# Side-chain swaps in a nanobody against ribosome-binding factor A

The target is bacterial ribosome-binding factor A: MAARPMHANPDLAGIWEKPRRRPARVADTIKTEIALLLLRKIKDPRLTQVTITNVSVTDDLAMARVFYSVYEDAAAEEAGQGLLKATGFIRSHLAHVLSMRHVPKLLFLYDESLRRQADMERLFHEIEQEDGSKTD

The starting nanobody, numbered sequentially along its chain: QVQLQESGGGLVQPGGSLRLSCAASGFTDNDYAMRWYRQAPGEEREFVAFINSEGDITNYADSVKGRFTISRDNGKNTLYLQMNSLKPEDTAVYFCVATILLAGPSWGQGTQVTVSS

The two are predicted to dock like this:
């Protein structure tokens, strides 16, 4: 039997990644679609400052952790309440888009990344003001 | 990248009107929401008005409801704020803000509105 050289097939590499990619692909879709809803369809004023920062989905696709942040600290609690109120609307939309028999349960988690960045910038500003006063 | 430039600010008497504009560039489509914020001297920035990407959903702060109207012209990538029945407490720097898909907000540089007799 004559041996023939095998050549790389990019499609086969992509196929081998599918089982490990499904929770990540669902997470990416959820992130994008919730962000689109916030830009296009959401009427609740509590959600005007919300940014979706990350989504992770459990391997069984039963739950999605949806991380969000807001620009103003005072808006964080209202944003959480607004997201809870909007959960049914969001899940209904996701059922349409994902073509899934069972849409993951959504757990909204506040991501303090923007707040931590602002706190660090404020701390650095306070240090610079203190140093400037001492050098007077 | 995304750039926002406000214009239309100025000095106006109480009861007067101004129309602010925000020219947006660097967008490839209409998938961004727009907002106006304002900041009075010594105060934190305060939400004023919101408009969704399609322009059919708006929200206003209670302090401006009925007096201000937000709108957008997606053909010109321009956001507007029509301000009527202006009061001294409306005096502030007004900022336009764009939220694009999967990114944090982009802010304009601001335009001064002063309402004084």
């Amino acid at each position: 039997m004559a041996a023939r050289p095998m050549h790389a097939n990019p499609d086969l590499a992509g196929i081998w990644e599918k089982p490990r990619r499904r929770p990540a692909r669902v997470a990416d879709t959820i992130k994008t679609e919730i962000a689109l809803l916030l830009l296009r369809k959401i009427k609740d004023p509590r959600l005007t400052q919300v940014t979706i920062t990350n989504v992770s989905v459990t391997d069984d696709l039963a739950m999605a952790r949806v991380f969000y942040s807001v620009y103003e600290d005072a808006a964080a609690e209202e944003a959480g309440q607004g997201l809870l109120k909007a959960t049914g609307f969001i899940r209904s939309h996701l059922a349409h888009v994902l073509s899934m028999r069972h849409v993951p349960k959504l757990l909204f988690l506040y991501d303090e990344s923007l707040r931590r960045q602002a706190d660090m910038e404020r701390l650095f500003h306070e240090i610079e003001q203190e140093d400037g006063s001492k050098t007077d | 990248q995304v750039q926002l430039q406000e214009s239309g600010g100025g000095l106006v008497q109480p009861g007067g009107s101004l129309r602010l504009s925000c020219a947006a560039s660097g967008f490839t489509d209409n998938d961004y929401a727009m907002r106006w914020y304002r900041q009075a001297p010594g105060e934190e920035r305060e939400f004023v008005a919101f408009i969704n990407s399609e322009g059919d959903i708006t929200n206003y702060a209670d302090s401006v409801k009925g007096r201000f109207t937000i709108s957008r012209d997606n053909g010109k990538n321009t956001l507007y704020l029509q301000m009527n029945s202006l009061k001294p407490e409306d005096t502030a720097v007004y900022f336009c803000v764009a939220t694009i898909l999967l990114a944090g907000p982009s802010w304009g540089q601001g335009t001064q509105v002063t309402v004084s007799s």

All structures and outcomes here are computed rather than measured, with each comparison resting on how a model rates the predicted interface.

## 1. D31K + D56K

What happens when two binder aspartates, in CDR1 and CDR2, become lysines? The candidate comes out far behind the start in the prediction. Asp31 originally forms a salt bridge with target Arg40, and Asp56 grazes that arginine. With both charges reversed, the nanobody cannot be placed reliably, plausibly because Arg40 repels the lysines.

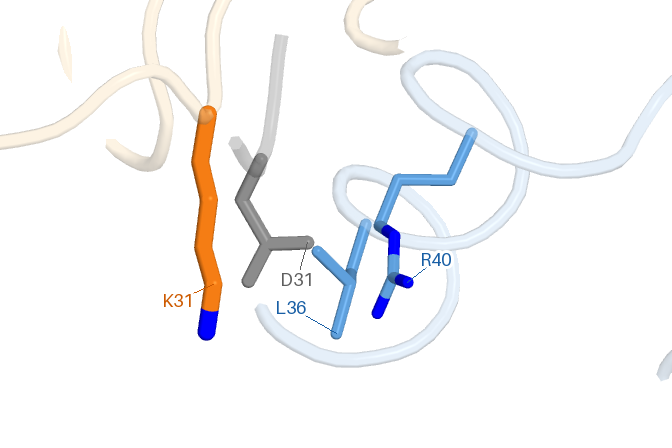
D31K beside target Leu36 and Arg40, with the old side chain gray, the new one orange and target residues blue. Throughout, dashed lines are the polar contacts of just the one model drawn; the text counts only contacts that most of the models share.

## 2. S53G + I100K

How do glycine in CDR2 and lysine in CDR3 fare? They come out behind. Binder Ser53 hydrogen-bonds to the backbone of target Leu39, whereas Gly53 only brushes that residue, perhaps because glycine loosens the loop. Position 100 hardly reaches Leu39 before or after. Elsewhere, binder Tyr37 loses its hydrogen bond to target Gln49, and binder Leu101 leaves Leu39.

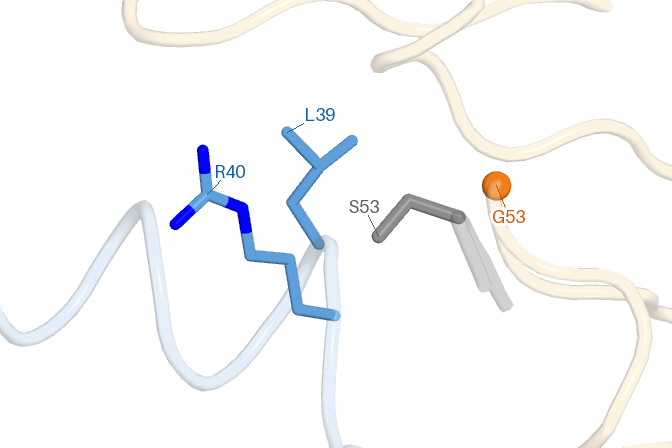
S53G beside target Leu39 and Arg40.

## 3. D31K + L102Q

What if lysine at 31 is paired with glutamine in CDR3? The prediction puts this candidate behind. Lys31 lies against target Arg40, replacing a salt bridge with like charges, although binder Glu54 now bridges to the arginine. Position 102 trades packing on target Lys31 for a hydrogen bond to target Thr32. Either swap could account for the loss.

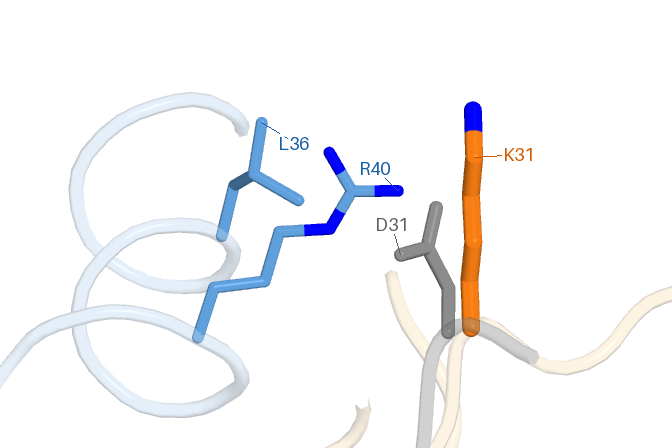
D31K near target Leu36 and Arg40.

## 4. D31S + I57L

Do a neutral serine at 31 and leucine at CDR2 position 57 change the picture? This pair falls behind the incumbent. Ser31 hydrogen-bonds to target Arg40 but offers no opposite charge. Leu57 keeps isoleucine's contact with target Lys43 and gives up Lys41, so both positions surrender something.

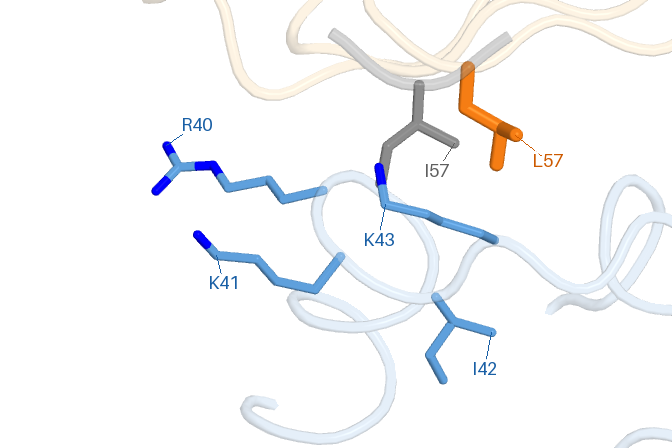
I57L beside target Arg40, Lys41, Ile42 and Lys43.

## 5. I57F

What does an aromatic ring at 57 do alone? It comes out ahead in the prediction, and this candidate becomes the incumbent. Where isoleucine meets target Lys41 and Lys43, phenylalanine lies along the target loop at Lys43, Asp44, Pro45 and Thr48. A broad, flat ring probably suits the proline and the lysine's hydrocarbon stem.

Binder Asp56 also gains a salt bridge with target Lys43, and binder Leu102 reaches target Thr32. In exchange, binder Ala33 and Tyr37 stop packing against target Leu39 and Gln49, respectively.

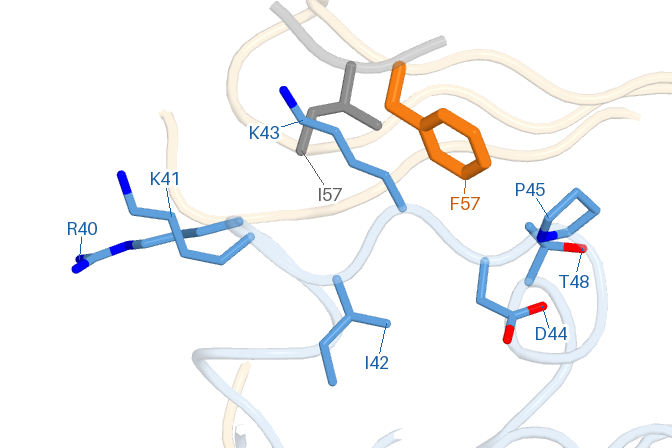
I57F with target Lys41, Lys43, Asp44, Pro45 and Thr48.

## 6. D56A + L101M

Where do alanine at 56 and methionine in CDR3 leave the design? They leave it far behind the incumbent. Met101 touches the same target helix residues as leucine: Thr32, Ala35, Leu36 and Leu39. Ala56, however, loses the salt bridge to target Lys43, making it the likelier cause, though the swaps are not separated. Binder framework residues Arg45 and Phe47 also lose their respective contacts with target Tyr71 and Gln49.

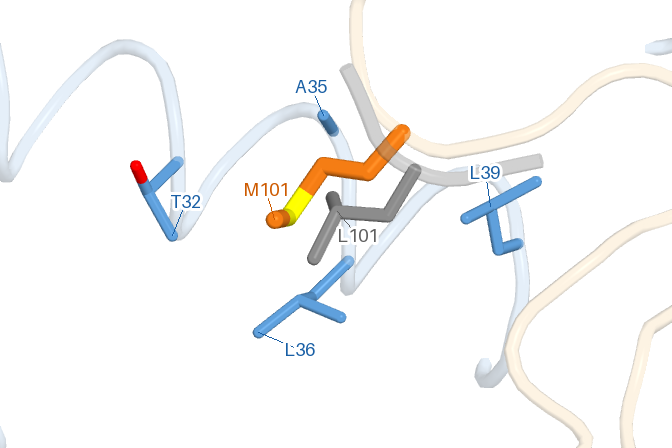
L101M against target Thr32, Ala35, Leu36 and Leu39.

## 7. N59S + P105L

How about a shorter side chain in CDR2 and leucine for a CDR3 proline? The candidate comes out ahead, and both swaps carry forward. Ser59 stays against target Pro45 but drops asparagine's packing and hydrogen bond with Thr48. Leu105 just reaches target Tyr71, where proline has no lasting contact. Binder Arg35 gains packing on target Gln49, while binder Phe57 leaves Thr48. These contacts do not readily explain the gain.

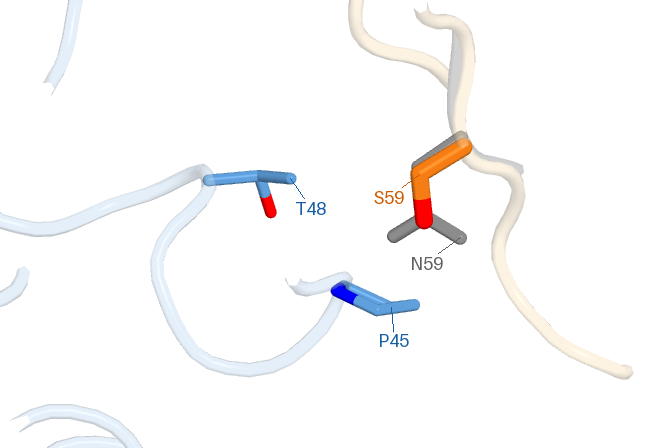
N59S beside target Pro45 and Thr48.

## 8. F50H + N52Q

What comes of histidine and glutamine in CDR2? In the prediction, they land behind. His50 rests on target Thr48, as phenylalanine does. Gln52 replaces asparagine's hydrogen bond to the target Arg40 backbone with packing on that residue and bonds to target Lys43 and the Ile42 backbone. The original bond may be better placed, or the more polar ring may suit Thr48 less.

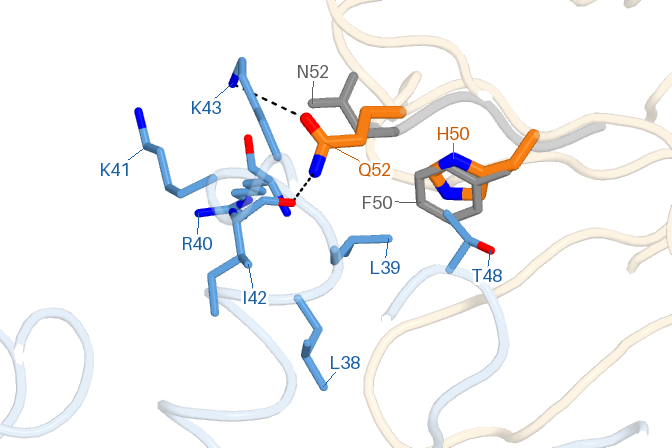
F50H + N52Q near target Arg40, Ile42, Lys43 and Thr48.

## 9. F57I + S59N

What if positions 57 and 59 return to their starting residues? The candidate comes out behind. Asn59 recovers its hydrogen bond to target Thr48, but Ile57 retreats from target Asp44 and Pro45 toward Lys41, and binder Asp56 loses its bridge to target Lys43. Together with candidate 5, this suggests that the ring both covers the loop and supports the neighbouring salt bridge.

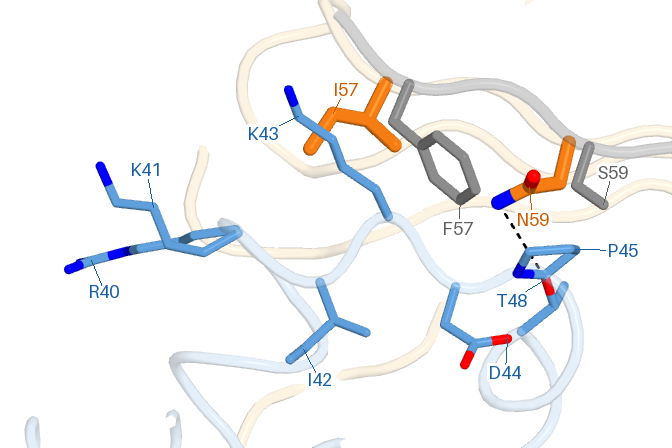
F57I + S59N along target Lys41, Lys43, Asp44, Pro45 and Thr48.

## 10. D31V + D56Q

How does the design respond to uncharged residues at both 31 and 56? It drops far behind in the prediction. Neither valine nor glutamine can reproduce the salt bridges to target Arg40 and Lys43, and no dependable complex emerges. Since no positive charge is added, the acids themselves appear valuable.

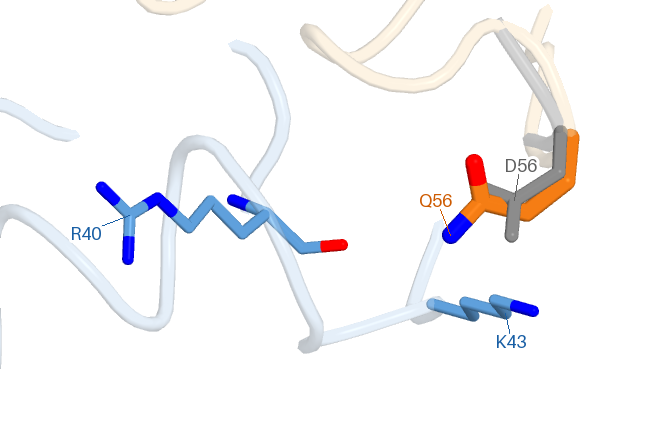
D56Q laid onto the incumbent's pose, near target Arg40 and Lys43.

## 11. S53T + L105Y

What do threonine at 53 and tyrosine at 105 bring? Together they come out behind. Thr53 preserves serine's hydrogen bonds to target Leu39 and adds packing on Arg40. Tyr105 exchanges a glancing contact with target Tyr71 for a hydrogen bond to the target Gln49 backbone. Binder Arg35 and Phe47 both lose their packing on Gln49, which may outweigh those additions.

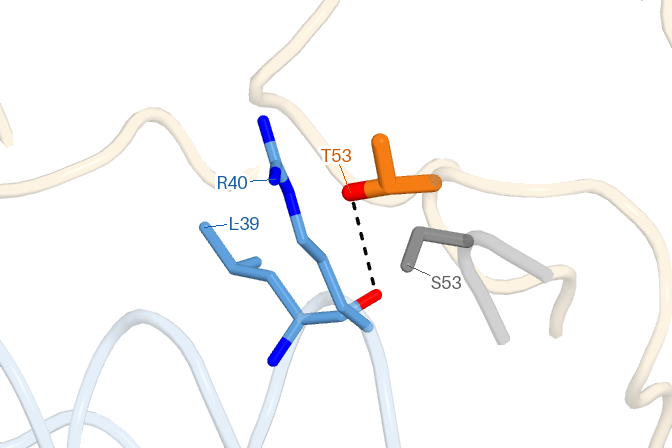
S53T beside target Leu39 and Arg40.

## 12. T99G

What follows from removing the side chain at CDR3 position 99? The prediction places this candidate far behind. Thr99 rests against target Leu39, and with glycine the nanobody has no convincing placement. Glycine probably leaves a gap beside the leucine and may also make CDR3 too flexible.

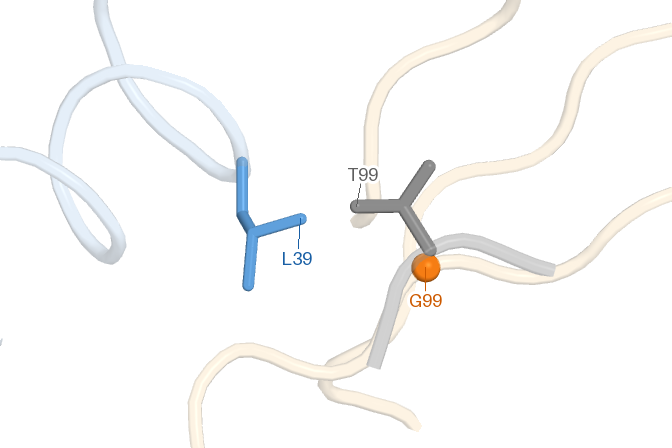
T99G laid onto the incumbent's pose, beside target Leu39.

## 13. F50W + L102Y

How do larger aromatics at 50 and 102 compare? They finish behind the incumbent. Both keep the earlier packing and add a hydrogen bond, Trp50 to the target Thr48 backbone and Tyr102 to target Thr32. Yet binder Arg35 and Tyr37 lose interactions with target Gln49, and binder Arg45 leaves target Tyr71. The added bulk may shift how the framework sits.

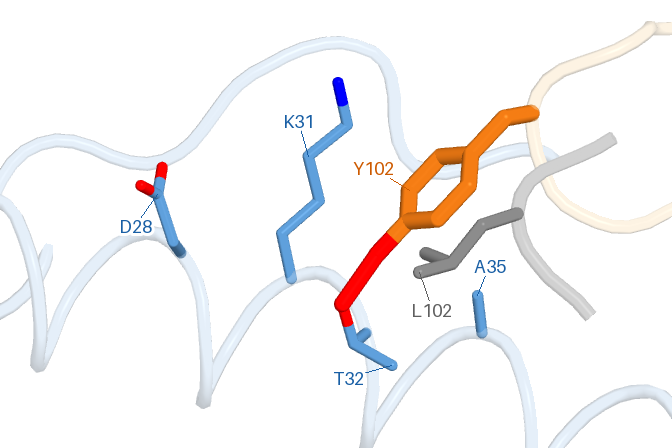
L102Y near target Asp28, Lys31, Thr32 and Ala35.

## 14. E54L + T99I

What happens with hydrophobic residues at CDR2 position 54 and CDR3 position 99? This candidate comes out ahead in the prediction and takes over as incumbent. Glu54 only skims target Arg40, whereas Leu54 packs against it, presumably along its hydrocarbon stem. Ile99 keeps threonine's contact with target Leu39 while presenting a fully nonpolar side chain. Either swap, or both, could supply the gain.

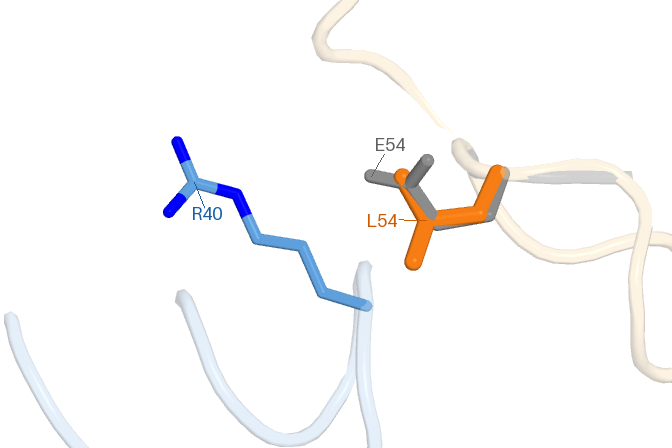
E54L beside target Arg40.

## 15. A33V + L102Y

Where does valine in CDR1, joined by tyrosine at 102, place the design? It comes out far behind. Val33 packs against target Leu39, which alanine scarcely reaches. Tyr102 hydrogen-bonds to target Thr32 but loses leucine's contact with target Lys31. Binder Tyr37 and Phe47 let go of target Gln49. Both Tyr102 candidates disturb the Gln49 contacts, which casts suspicion on the tyrosine without isolating it.

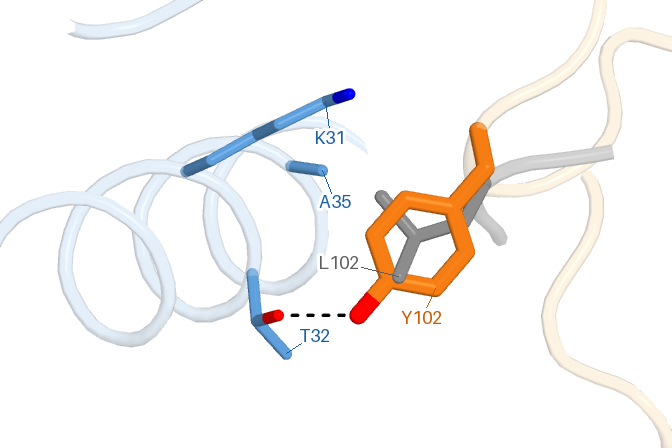
L102Y beside target Lys31, Thr32 and Ala35.

## 16. D56G + L101W

What about glycine at 56 with tryptophan at 101? The pair falls far behind in the prediction, with no trustworthy arrangement of the complex. Glycine cannot form aspartate's bridge to target Lys43, and tryptophan may be too large for leucine's place against target Ala35, Leu36 and Leu39.

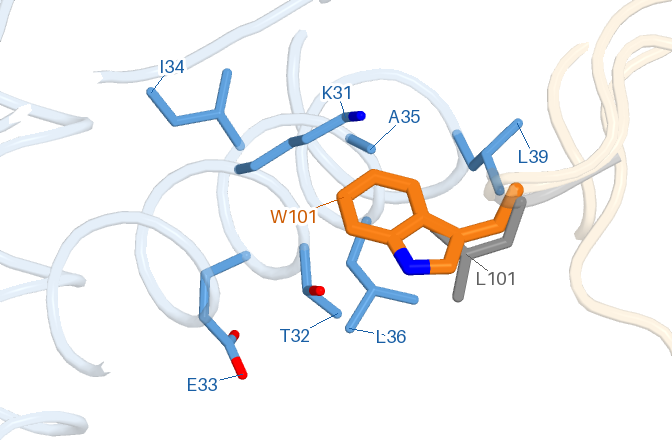
L101W laid onto the incumbent's pose, near target Thr32, Ala35, Leu36 and Leu39.

## 17. F57D

How does an acid at 57 fare, so close to target Lys43? It comes out far behind, and the nanobody's position becomes uncertain. Aspartate lacks the ring that covers target Lys43, Asp44 and Pro45, and it may repel both target Asp44 and binder Asp56. This position seems to call for nonpolar surface.

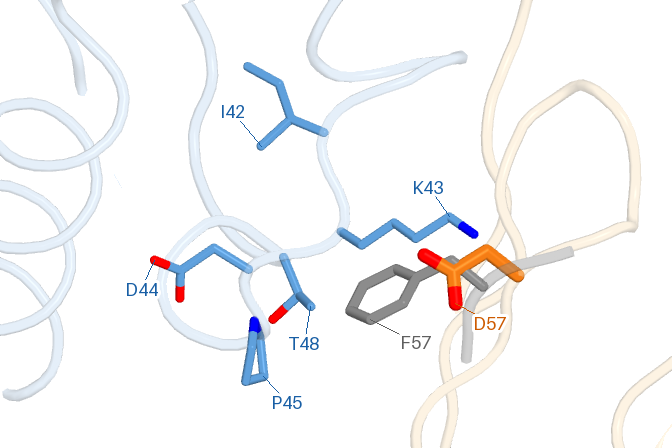
F57D near target Lys43, Asp44 and Pro45.

## What the predictions favor

The best design is candidate 14, which carries E54L + I57F + N59S + T99I + P105L and comes out far ahead of the start, with a confidently predicted interface.

Its sequence is: QVQLQESGGGLVQPGGSLRLSCAASGFTDNDYAMRWYRQAPGEEREFVAFINSLGDFTSYADSVKGRFTISRDNGKNTLYLQMNSLKPEDTAVYFCVAIILLAGLSWGQGTQVTVSS

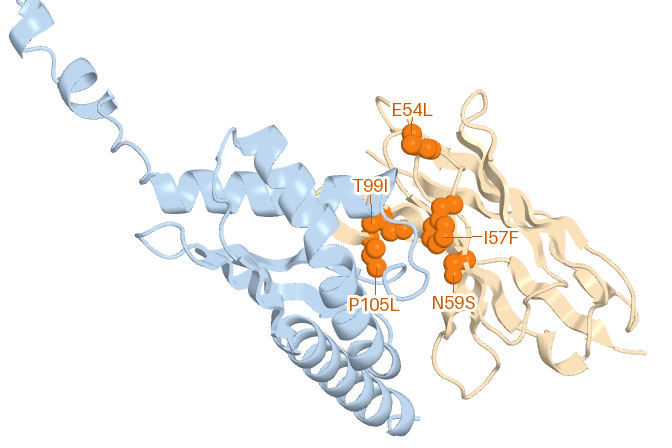
The final complex, with the target pale blue, the binder pale orange and side chains that differ from the start as orange spheres.

The predictions favor binder aspartates at 31 and 56, facing target Arg40 and Lys43. Every candidate that replaces either falls behind, although always with a second swap. Nearby, binder Asn52 and Ser53 hydrogen-bond to the target backbone at Arg40 and Leu39. The clearest single gain is binder Phe57, whose ring covers the target loop from Lys43 to Pro45.

Against the target helix, the favored design uses medium-sized hydrophobic side chains: Ile99 and Leu101 around target Leu39, Leu102 on target Lys31 and Thr32, and Leu54 on target Arg40. Binder Phe50 covers target Thr48, while binder Arg35, Tyr37, Arg45, Phe47 and Trp107 engage the patch around target Gln49 and Tyr71.

The predictions disfavor neutralizing or reversing the two aspartates, an acid at 57 and glycine at 99. Less certainly, they disfavor larger aromatics at 50, 101, 102 and 105. A new hydrogen bond is no assurance of stronger predicted binding, especially when it comes with lost contacts to target Gln49.